# Recognition of an HMA domain by a nanobody

Target, an HMA domain-containing protein from Orbiliaceae (possibly one domain of it): MSKEYGFEAEMSCSGCSGAIEKVLSRWKERQHNFLEYATDLTTKTVTVTAPESLSAKDIHDKIDNVKNVSSAWEVLADGTKKYYQFKPGQIGEPYLE

Starting binder, a 119-residue nanobody: QVQLVESGGGLVQAGGSLRLSCAASGSIFRISALGWYRQAPGKQRELVAAIRFSGSTNYADSVKGRFTISRDNAKNTVYLQMNSLKPGDTAVYYCNLRLYLRLETLEYWGQGTQVTVSS

In silico complex, binder last:
Amino acid sequence: MSKEYGFEAEMSCSGCSGAIEKVLSRWKERQHNFLEYATDLTTKTVTVTAPESLSAKDIHDKIDNVKNVSSAWEVLADGTKKYYQFKPGQIGEPYLE
Amino acid sequence: QVQLVESGGGLVQAGGSLRLSCAASGSIFRISALGWYRQAPGKQRELVAAIRFSGSTNYADSVKGRFTISRDNAKNTVYLQMNSLKPGDTAVYYCNLRLYLRLETLEYWGQGTQVTVSS
């Protein structure tokens, strides 16, 4: 089973989005070949589909190590979103809006 | 703003095939979910097929095994291959793009393309 996530990250230029994609592509290639991801500079959004064996924290930490992540949400099957709380430098527990 | 332009509709005999195309403008195609909806006269618009940014697909029961949705991120285009068409598939088919952002869900629709299946 896979989960779909969105992350807002600091992407001020194509170099920023490219850096995030490089880290995620290497992670996919070496460890998680079912990981899917994409970035969009205009919305400053990273989308990720990951197996349930990866937590939102695992994904957040990979992105955040490259560019600061300020928001995270899970997109559920019905299109509603489950948001994650943030503490300084850490992604927290999910909640529904 | 995103514009969606459908093509490939037309008149076809039952049992025939059509391929619909929908080209999207703008940068968000690759991170968006794409879908095809249809609306027959006097009926509500219904989902036909959807494909997530990851490539994962979902189909209405009435079209499973006959229709295939696919996407080409290099061309910003989503397709609907329709095989074994039935008169009940007659409808206007609409392309949909949906992006789930933090505080909003962006959604765009095409103008629609007519598919008519004759018996």

The site consists mostly of target strands. The binder's CDR1 lies over target residues 38 to 42, CDR2 near Glu4, Glu36 and Thr49, and CDR3 mainly along residues 71 to 83. Numbering is sequential along each chain and follows no antibody scheme.

All structures and binding outcomes here come from computation, and none has been measured. Each mutant is compared with the parent sequence, the best design up to that point, which is replaced only when a mutant improves on it.

## 1. Glu104Ser

Mutant Glu104Ser is predicted to preserve affinity. This CDR3 position hydrogen-bonds to target Lys81 through its backbone, and serine does so just as glutamate does. The acidic side chain therefore seems dispensable, but the change offers no advantage and is not kept.

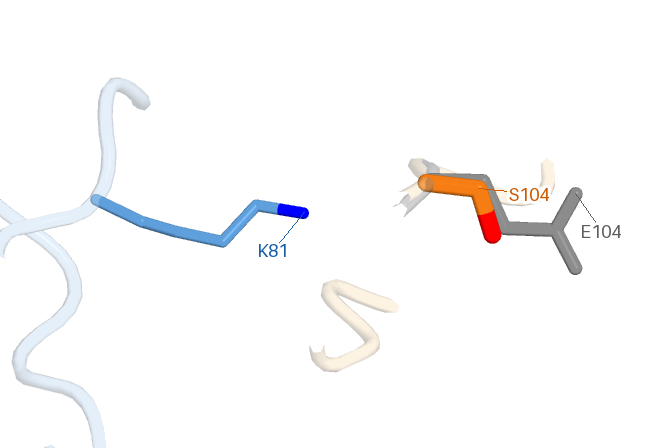
Glu104Ser beside target Lys81, with the old side chain gray, the new one orange and target residues blue, as in all the close-ups. Here and below, any dashes link polar atoms that lie close in one sampled model; the text counts only contacts that most of the models share.

## 2. Ser32Ala + Tyr100Phe + Leu101Val

With Ser32Ala + Tyr100Phe + Leu101Val, the binder is predicted to bind more weakly than the parent sequence. Position 32 has no steady contact either way, and Val101 keeps leucine's contacts. Phe100 still rests on target Val75 and Gly79, but loses the contact with Lys81 and the backbone hydrogen bond to Trp73. That makes position 100 the likeliest cause, though it is not changed alone.

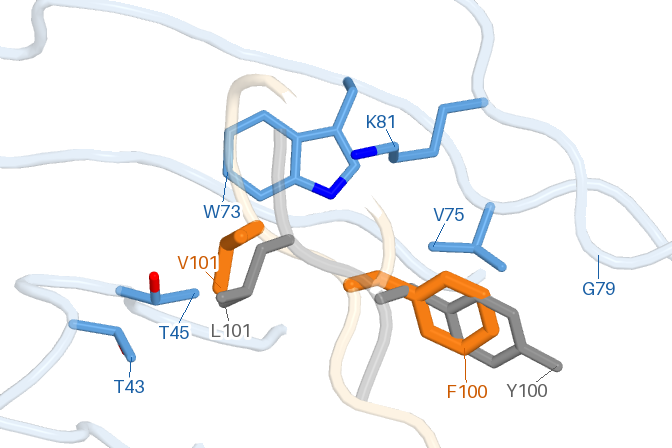
Tyr100Phe and Leu101Val with target Thr43, Trp73, Val75, Gly79 and Lys81.

## 3. Ile28Ser + Ala33Ser + Arg52Ile

The sequence containing Ile28Ser + Ala33Ser + Arg52Ile is expected to hold the target about as tightly as before. In CDR1, Ser28 gains a hydrogen bond to target Asp40 while Ser27 loses its bonds to Asp40 and Thr42. In CDR2, Ile52 gives up the salt bridge to target Glu4 and, like Ser33, only grazes that residue. Gains and losses may cancel, and the parent sequence stays.

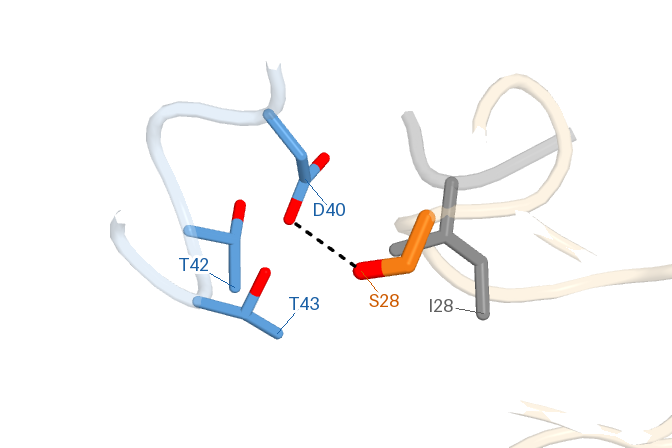
Ile28Ser near target Asp40, Thr42 and Thr43.

## 4. Arg102Glu

Arg102Glu alters CDR3, and predicted affinity falls sharply, with no reliable bound arrangement. The arginine lies against target Glu8, Ser71 and Trp73, and hydrogen-bonds to Ser71 and, through its backbone, to Tyr83. Glutamate is shorter and would bring a negative charge toward Glu8, a probable source of repulsion.

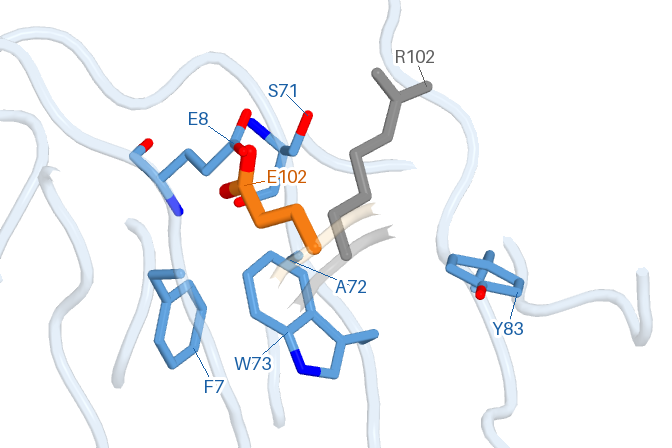
Arg102Glu laid onto the parent's pose, with target Glu8, Ser71, Trp73 and Tyr83.

## 5. Phe53Arg + Arg102Lys + Glu104Ser

Mutant Phe53Arg + Arg102Lys + Glu104Ser is computed to lower affinity greatly, and its placement is uncertain. Phe53 in CDR2 covers a patch that includes target Tyr37, Thr47, Val48 and Thr49, where a flexible, charged chain may fit poorly. Lys102 keeps arginine's charge but lacks its flat guanidinium group. Glu104Ser is neutral alone, so suspicion falls on the other two changes.

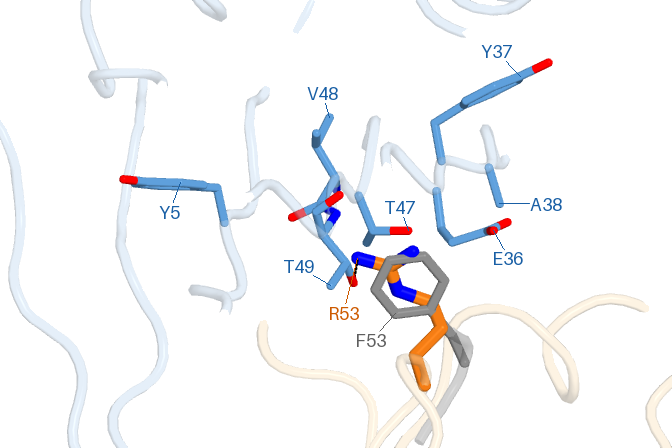
Phe53Arg among target Glu36, Tyr37, Thr47, Val48 and Thr49.

## 6. Phe53Asp

Carrying Phe53Asp, the binder is modelled as binding far more weakly than the parent sequence and finds no dependable position. Aspartate removes the broad aromatic face and would put a carboxylate near target Glu4 and Glu36. Both lost packing and charge repulsion are plausible costs.

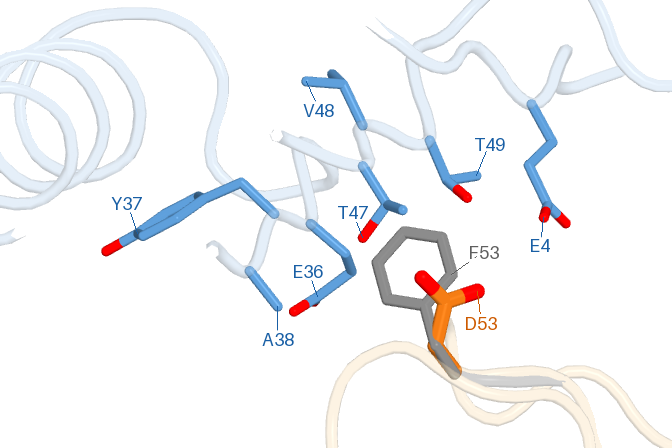
Phe53Asp laid onto the parent's pose, with target Glu4, Glu36, Tyr37 and Thr47.

## 7. Ile28Ala + Ile31Leu + Leu99His

The sequence containing Ile28Ala + Ile31Leu + Leu99His is predicted to bind more loosely. Ala28 remains marginal, Leu31 keeps isoleucine's contacts with target Ala38, Thr39, Asp40 and Thr47, and His99 settles against target Thr43. Elsewhere, the binder's Ser27, Phe53 and Ser54 lose touch with target Thr42, Glu4 and Glu36, respectively. The contacts do not single out a culprit.

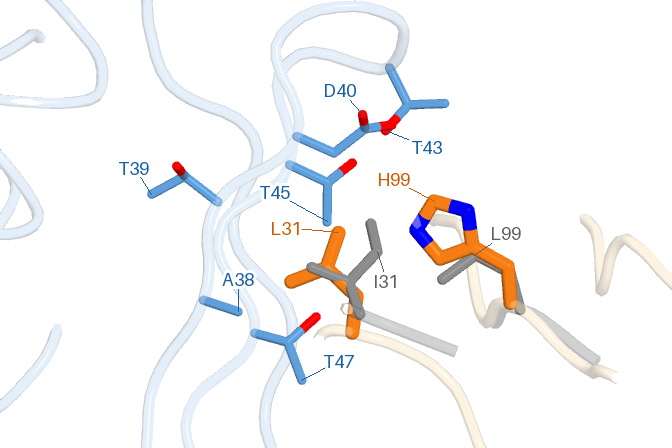
Ile31Leu and Leu99His with target Ala38, Asp40, Thr43 and Thr47.

## 8. Ala33Ser + Arg52Ile + Ser54Gln

Ala33Ser + Arg52Ile + Ser54Gln alters CDR1 and CDR2, and predicted affinity rises. Ile52 exchanges the salt bridge for packing against target Glu4 and Val75. Gln54 stays against target Glu36 and adds a backbone hydrogen bond to Thr49, while Ser33 makes no steady contact. The binder's Phe53 leaves target Glu36 and Tyr37 and reaches Val75, and its Ser56 gains a backbone bond to Glu4.

CDR2 appears to reseat as a unit. Mutant 3 shares two of these changes without benefit, which points toward Gln54 but does not isolate it. All three enter the parent sequence.

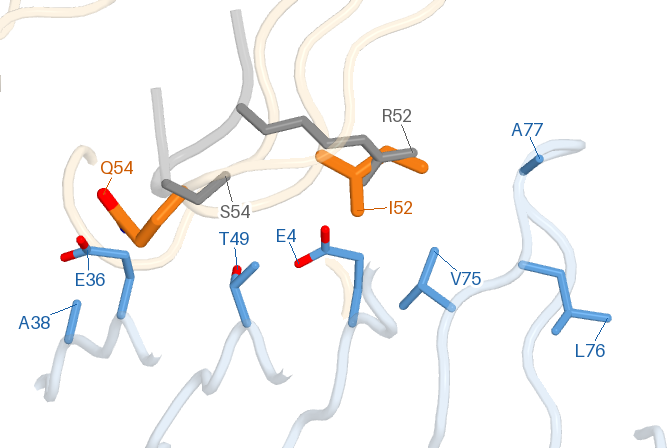
Ser54Gln and Arg52Ile with target Glu4, Glu36, Thr49 and Val75.

## 9. Ile28Arg + Phe53Ile + Gln54Asn

Mutant Ile28Arg + Phe53Ile + Gln54Asn is predicted to lower affinity severely, leaving no trustworthy complex. Ile28 only brushes the target, whereas Phe53 now spans target Glu4, Tyr5, Thr47 and Val75. A branched isoleucine may not cover that surface, and asparagine shortens the reach toward target Glu36. The individual effects cannot be separated here.

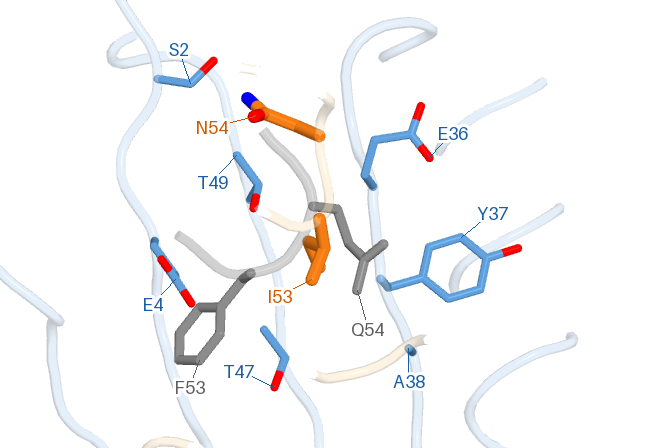
Phe53Ile and Gln54Asn with target Glu4, Glu36, Thr47 and Thr49.

## 10. Phe53Leu + Tyr100Gln + Leu101Ser

With Phe53Leu + Tyr100Gln + Leu101Ser, the binder is expected to bind much more weakly than the parent sequence, and its position is unresolved. Aromatic rings vanish from both CDR2 and CDR3, along with the leucine that rests on target Thr43. The combined loss of nonpolar surface is a reasonable explanation.

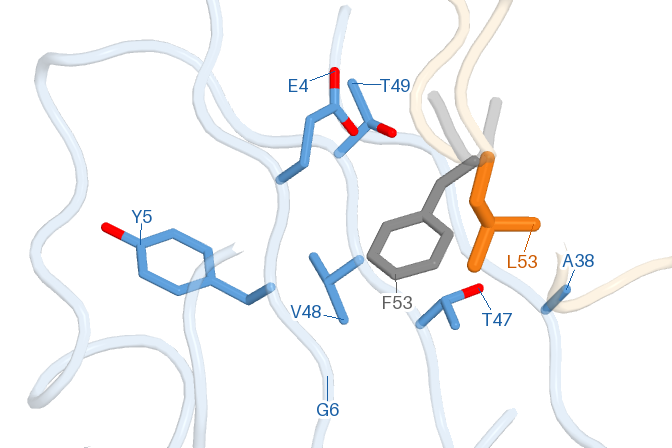
Phe53Leu laid onto the parent's pose, with target Glu4, Tyr5, Thr47 and Thr49.

## 11. Ile31Gln + Tyr100Lys + Thr105Phe

The sequence containing Ile31Gln + Tyr100Lys + Thr105Phe binds far more loosely in the prediction, without a credible pose. Gln31 puts a polar amide where isoleucine fits against target Ala38 and Thr47. Lys100 would bring positive charge near target Lys81, and Phe105 lacks the hydroxyl with which threonine bonds to that lysine. Any of these could contribute.

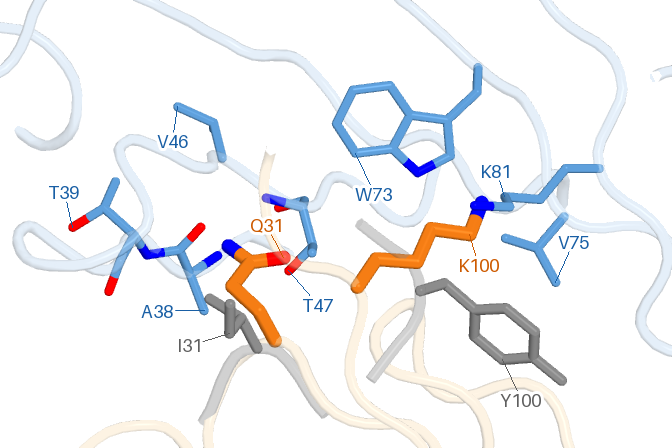
Tyr100Lys and Ile31Gln laid onto the parent's pose, with target Ala38, Thr47, Trp73, Val75 and Lys81.

## 12. Tyr100Leu

Tyr100Leu alters CDR3, and computed affinity falls steeply, with no well-defined binding mode. Tyrosine stretches across target Val75, Gly79 and Lys81 while its backbone bonds to Trp73. Since leucine is also hydrophobic, the position seems to need more than that property, probably the length and flat shape of tyrosine.

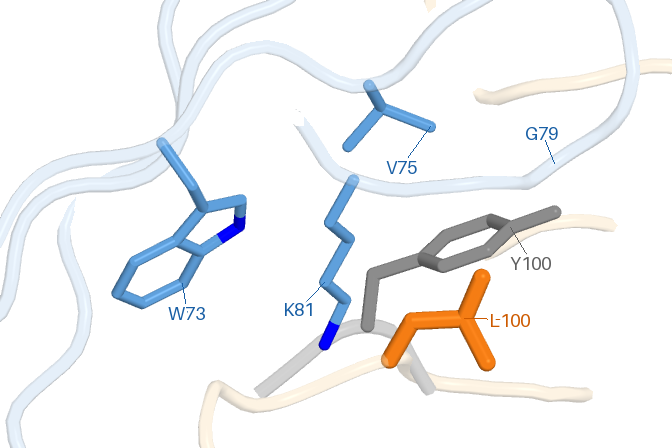
Tyr100Leu with target Trp73, Val75, Gly79 and Lys81.

## 13. Arg30Glu

Mutant Arg30Glu is predicted to lower affinity greatly and cannot be placed reliably. Arg30 in CDR1 forms a salt bridge with target Glu21 in the starting design, but in this parent it simply lies against Ala38. That modest contact hardly explains the loss. Charge may, since the target's acidic Glu36 and Asp40 flank Ala38.

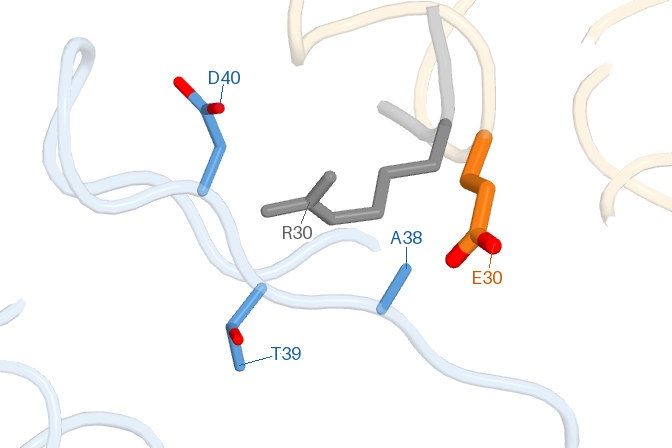
Arg30Glu beside target Ala38, Thr39 and Asp40.

## 14. Phe53Trp + Gln54Arg + Gly55His

Carrying Phe53Trp + Gln54Arg + Gly55His, the binder is modelled as binding more weakly than the parent sequence. Trp53 keeps target Tyr5, Thr47 and Val75, trading Glu4 for Gly6. Arg54 forms a salt bridge with target Glu36 and bonds to the backbone of Tyr37, and His55 also meets Glu36. However, the backbone bonds from position 54 to target Thr49 and from Ser56 to target Glu4 disappear. The bulkier loop may gain side-chain contacts at the expense of its main-chain fit.

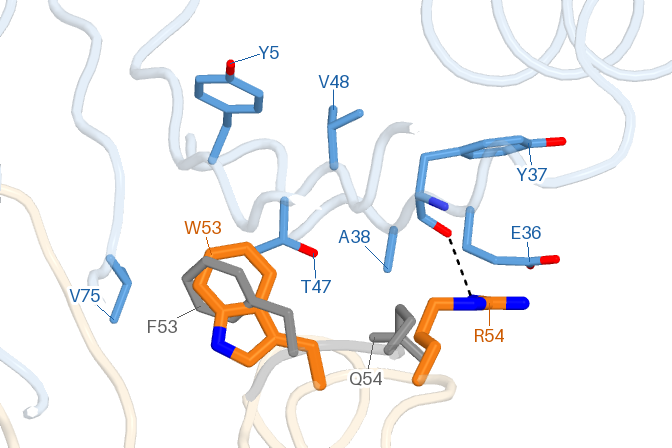
Phe53Trp and Gln54Arg with target Tyr5, Glu36, Tyr37, Thr47 and Val75.

## 15. Arg102Asn

The sequence containing Arg102Asn is expected to bind much more loosely. Asparagine still touches target Ser71 and Trp73 and hydrogen-bonds to Glu8 and Ser71. Gone are the salt bridge that arginine makes with Glu8 in this parent and the backbone bond to target Tyr83; the binder's Gln54 also loses its bond to target Thr49. A short, neutral side chain appears unable to replace arginine's charge and reach.

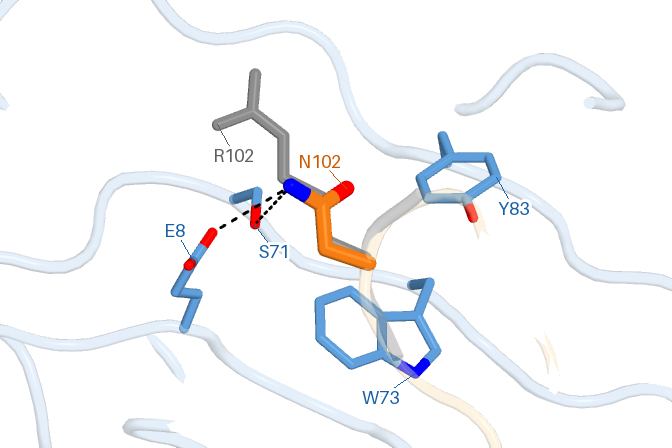
Arg102Asn with target Glu8, Ser71, Trp73 and Tyr83.

## 16. Leu101Tyr

Leu101Tyr alters CDR3, and predicted affinity falls sharply, with no convincing complex. Leucine rests on target Thr43 while its backbone bonds to Lys81. Valine retains both contacts in mutant 2, so the larger, rigid ring may crowd this space and displace the loop.

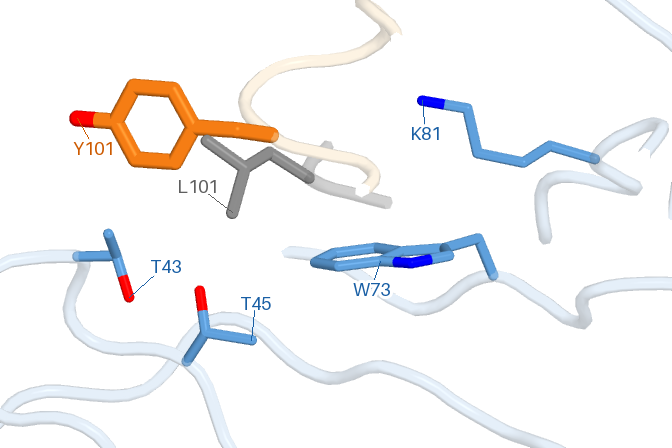
Leu101Tyr laid onto the parent's pose, with target Thr43, Thr45, Trp73 and Lys81.

## 17. Ile31Leu

Mutant Ile31Leu is predicted to enhance affinity and becomes the parent sequence. Leucine touches the same target residues as isoleucine: Ala38, Thr39, Asp40, Thr45 and Thr47. The gains lie elsewhere, as the binder's Arg30 bonds to the backbone of target Tyr37 and its Gln54 leans on target Thr49. Moving the side-chain branch may let the loops settle better. The same change appears in the weaker mutant 7, where its companions or the earlier parent may mask a benefit.

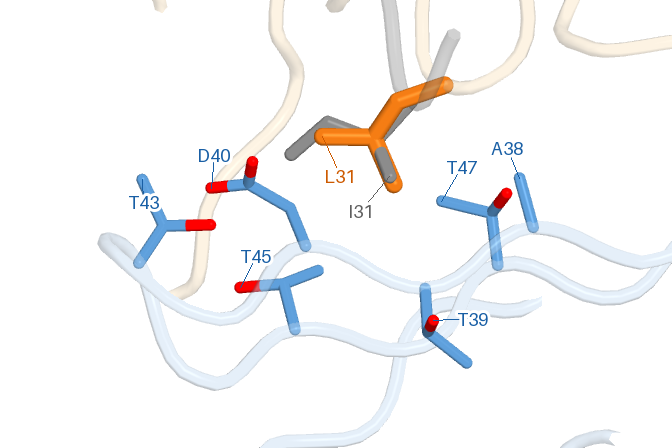
Ile31Leu with target Ala38, Thr39, Asp40, Thr45 and Thr47.

## 18. Arg30Trp

With Arg30Trp, the binder is computed to bind far more weakly than the parent sequence. Arg30 now forms a salt bridge with target Glu36, bonds to the backbone of Tyr37 and lies against Ala38. Tryptophan only skims Tyr37 and Ala38. Together with Arg30Glu, this suggests a need for a long, positively charged side chain.

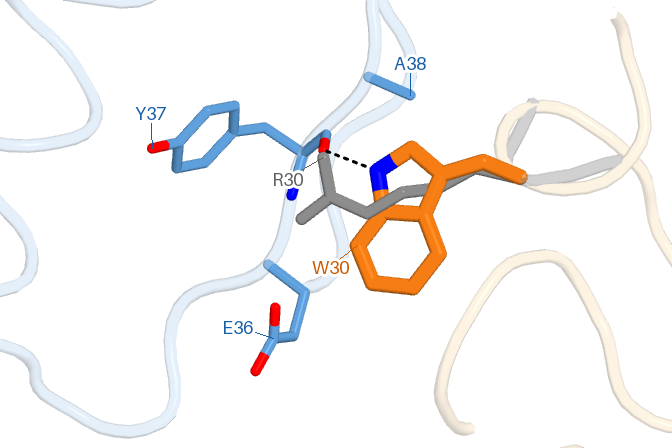
Arg30Trp near target Glu36, Tyr37 and Ala38.

## 19. Ile28Arg

The sequence containing Ile28Arg is predicted to bind more tightly, and the change is kept. Isoleucine makes only glancing contact with target Asp40, whereas arginine lies against it and forms a salt bridge. The binder's Ser56 also gains a hydrogen bond to target Ser2. Charge pairing probably makes this marginal position useful, and suggests that the loss in mutant 9 comes from its CDR2 changes.

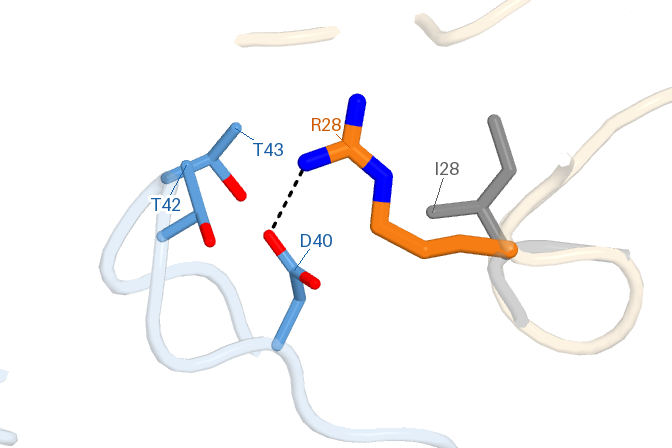
Ile28Arg with target Asp40, Thr42 and Thr43.

## What the target favors

The best design carries Ile28Arg + Ile31Leu + Ala33Ser + Arg52Ile + Ser54Gln. It is predicted to bind far better than the starting nanobody, with a confidently modelled interface.

Final sequence: QVQLVESGGGLVQAGGSLRLSCAASGSRFRLSSLGWYRQAPGKQRELVAAIIFQGSTNYADSVKGRFTISRDNAKNTVYLQMNSLKPGDTAVYYCNLRLYLRLETLEYWGQGTQVTVSS

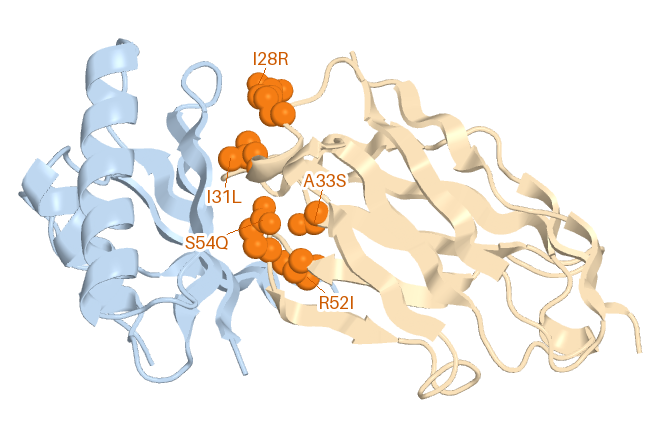
The final complex, with the target pale blue, the binder pale orange and the side chains that differ from the start as orange spheres.

The predictions favor arginine at binder positions 28, 30 and 102, facing target Asp40, Glu36 and Glu8. They also favor Phe53 and Tyr100, whose rings both meet target Val75, and medium-sized aliphatic side chains at 31 and 101, leucine in each case. Ile52 and Gln54 are favored as part of a set that accompanies backbone bonding from CDR2 to target Glu4 and Thr49. CDR3 likewise bonds through its backbone to target Trp73, Lys81 and Tyr83, and position 104 tolerates serine.

The predictions argue against acidic residues at 30, 53 or 102, tryptophan at 30, asparagine at 102, loss of the ring at 53 or 100, and a large ring at 101. Extra bulk across positions 53 to 55 is also disfavored, even when it brings a new salt bridge.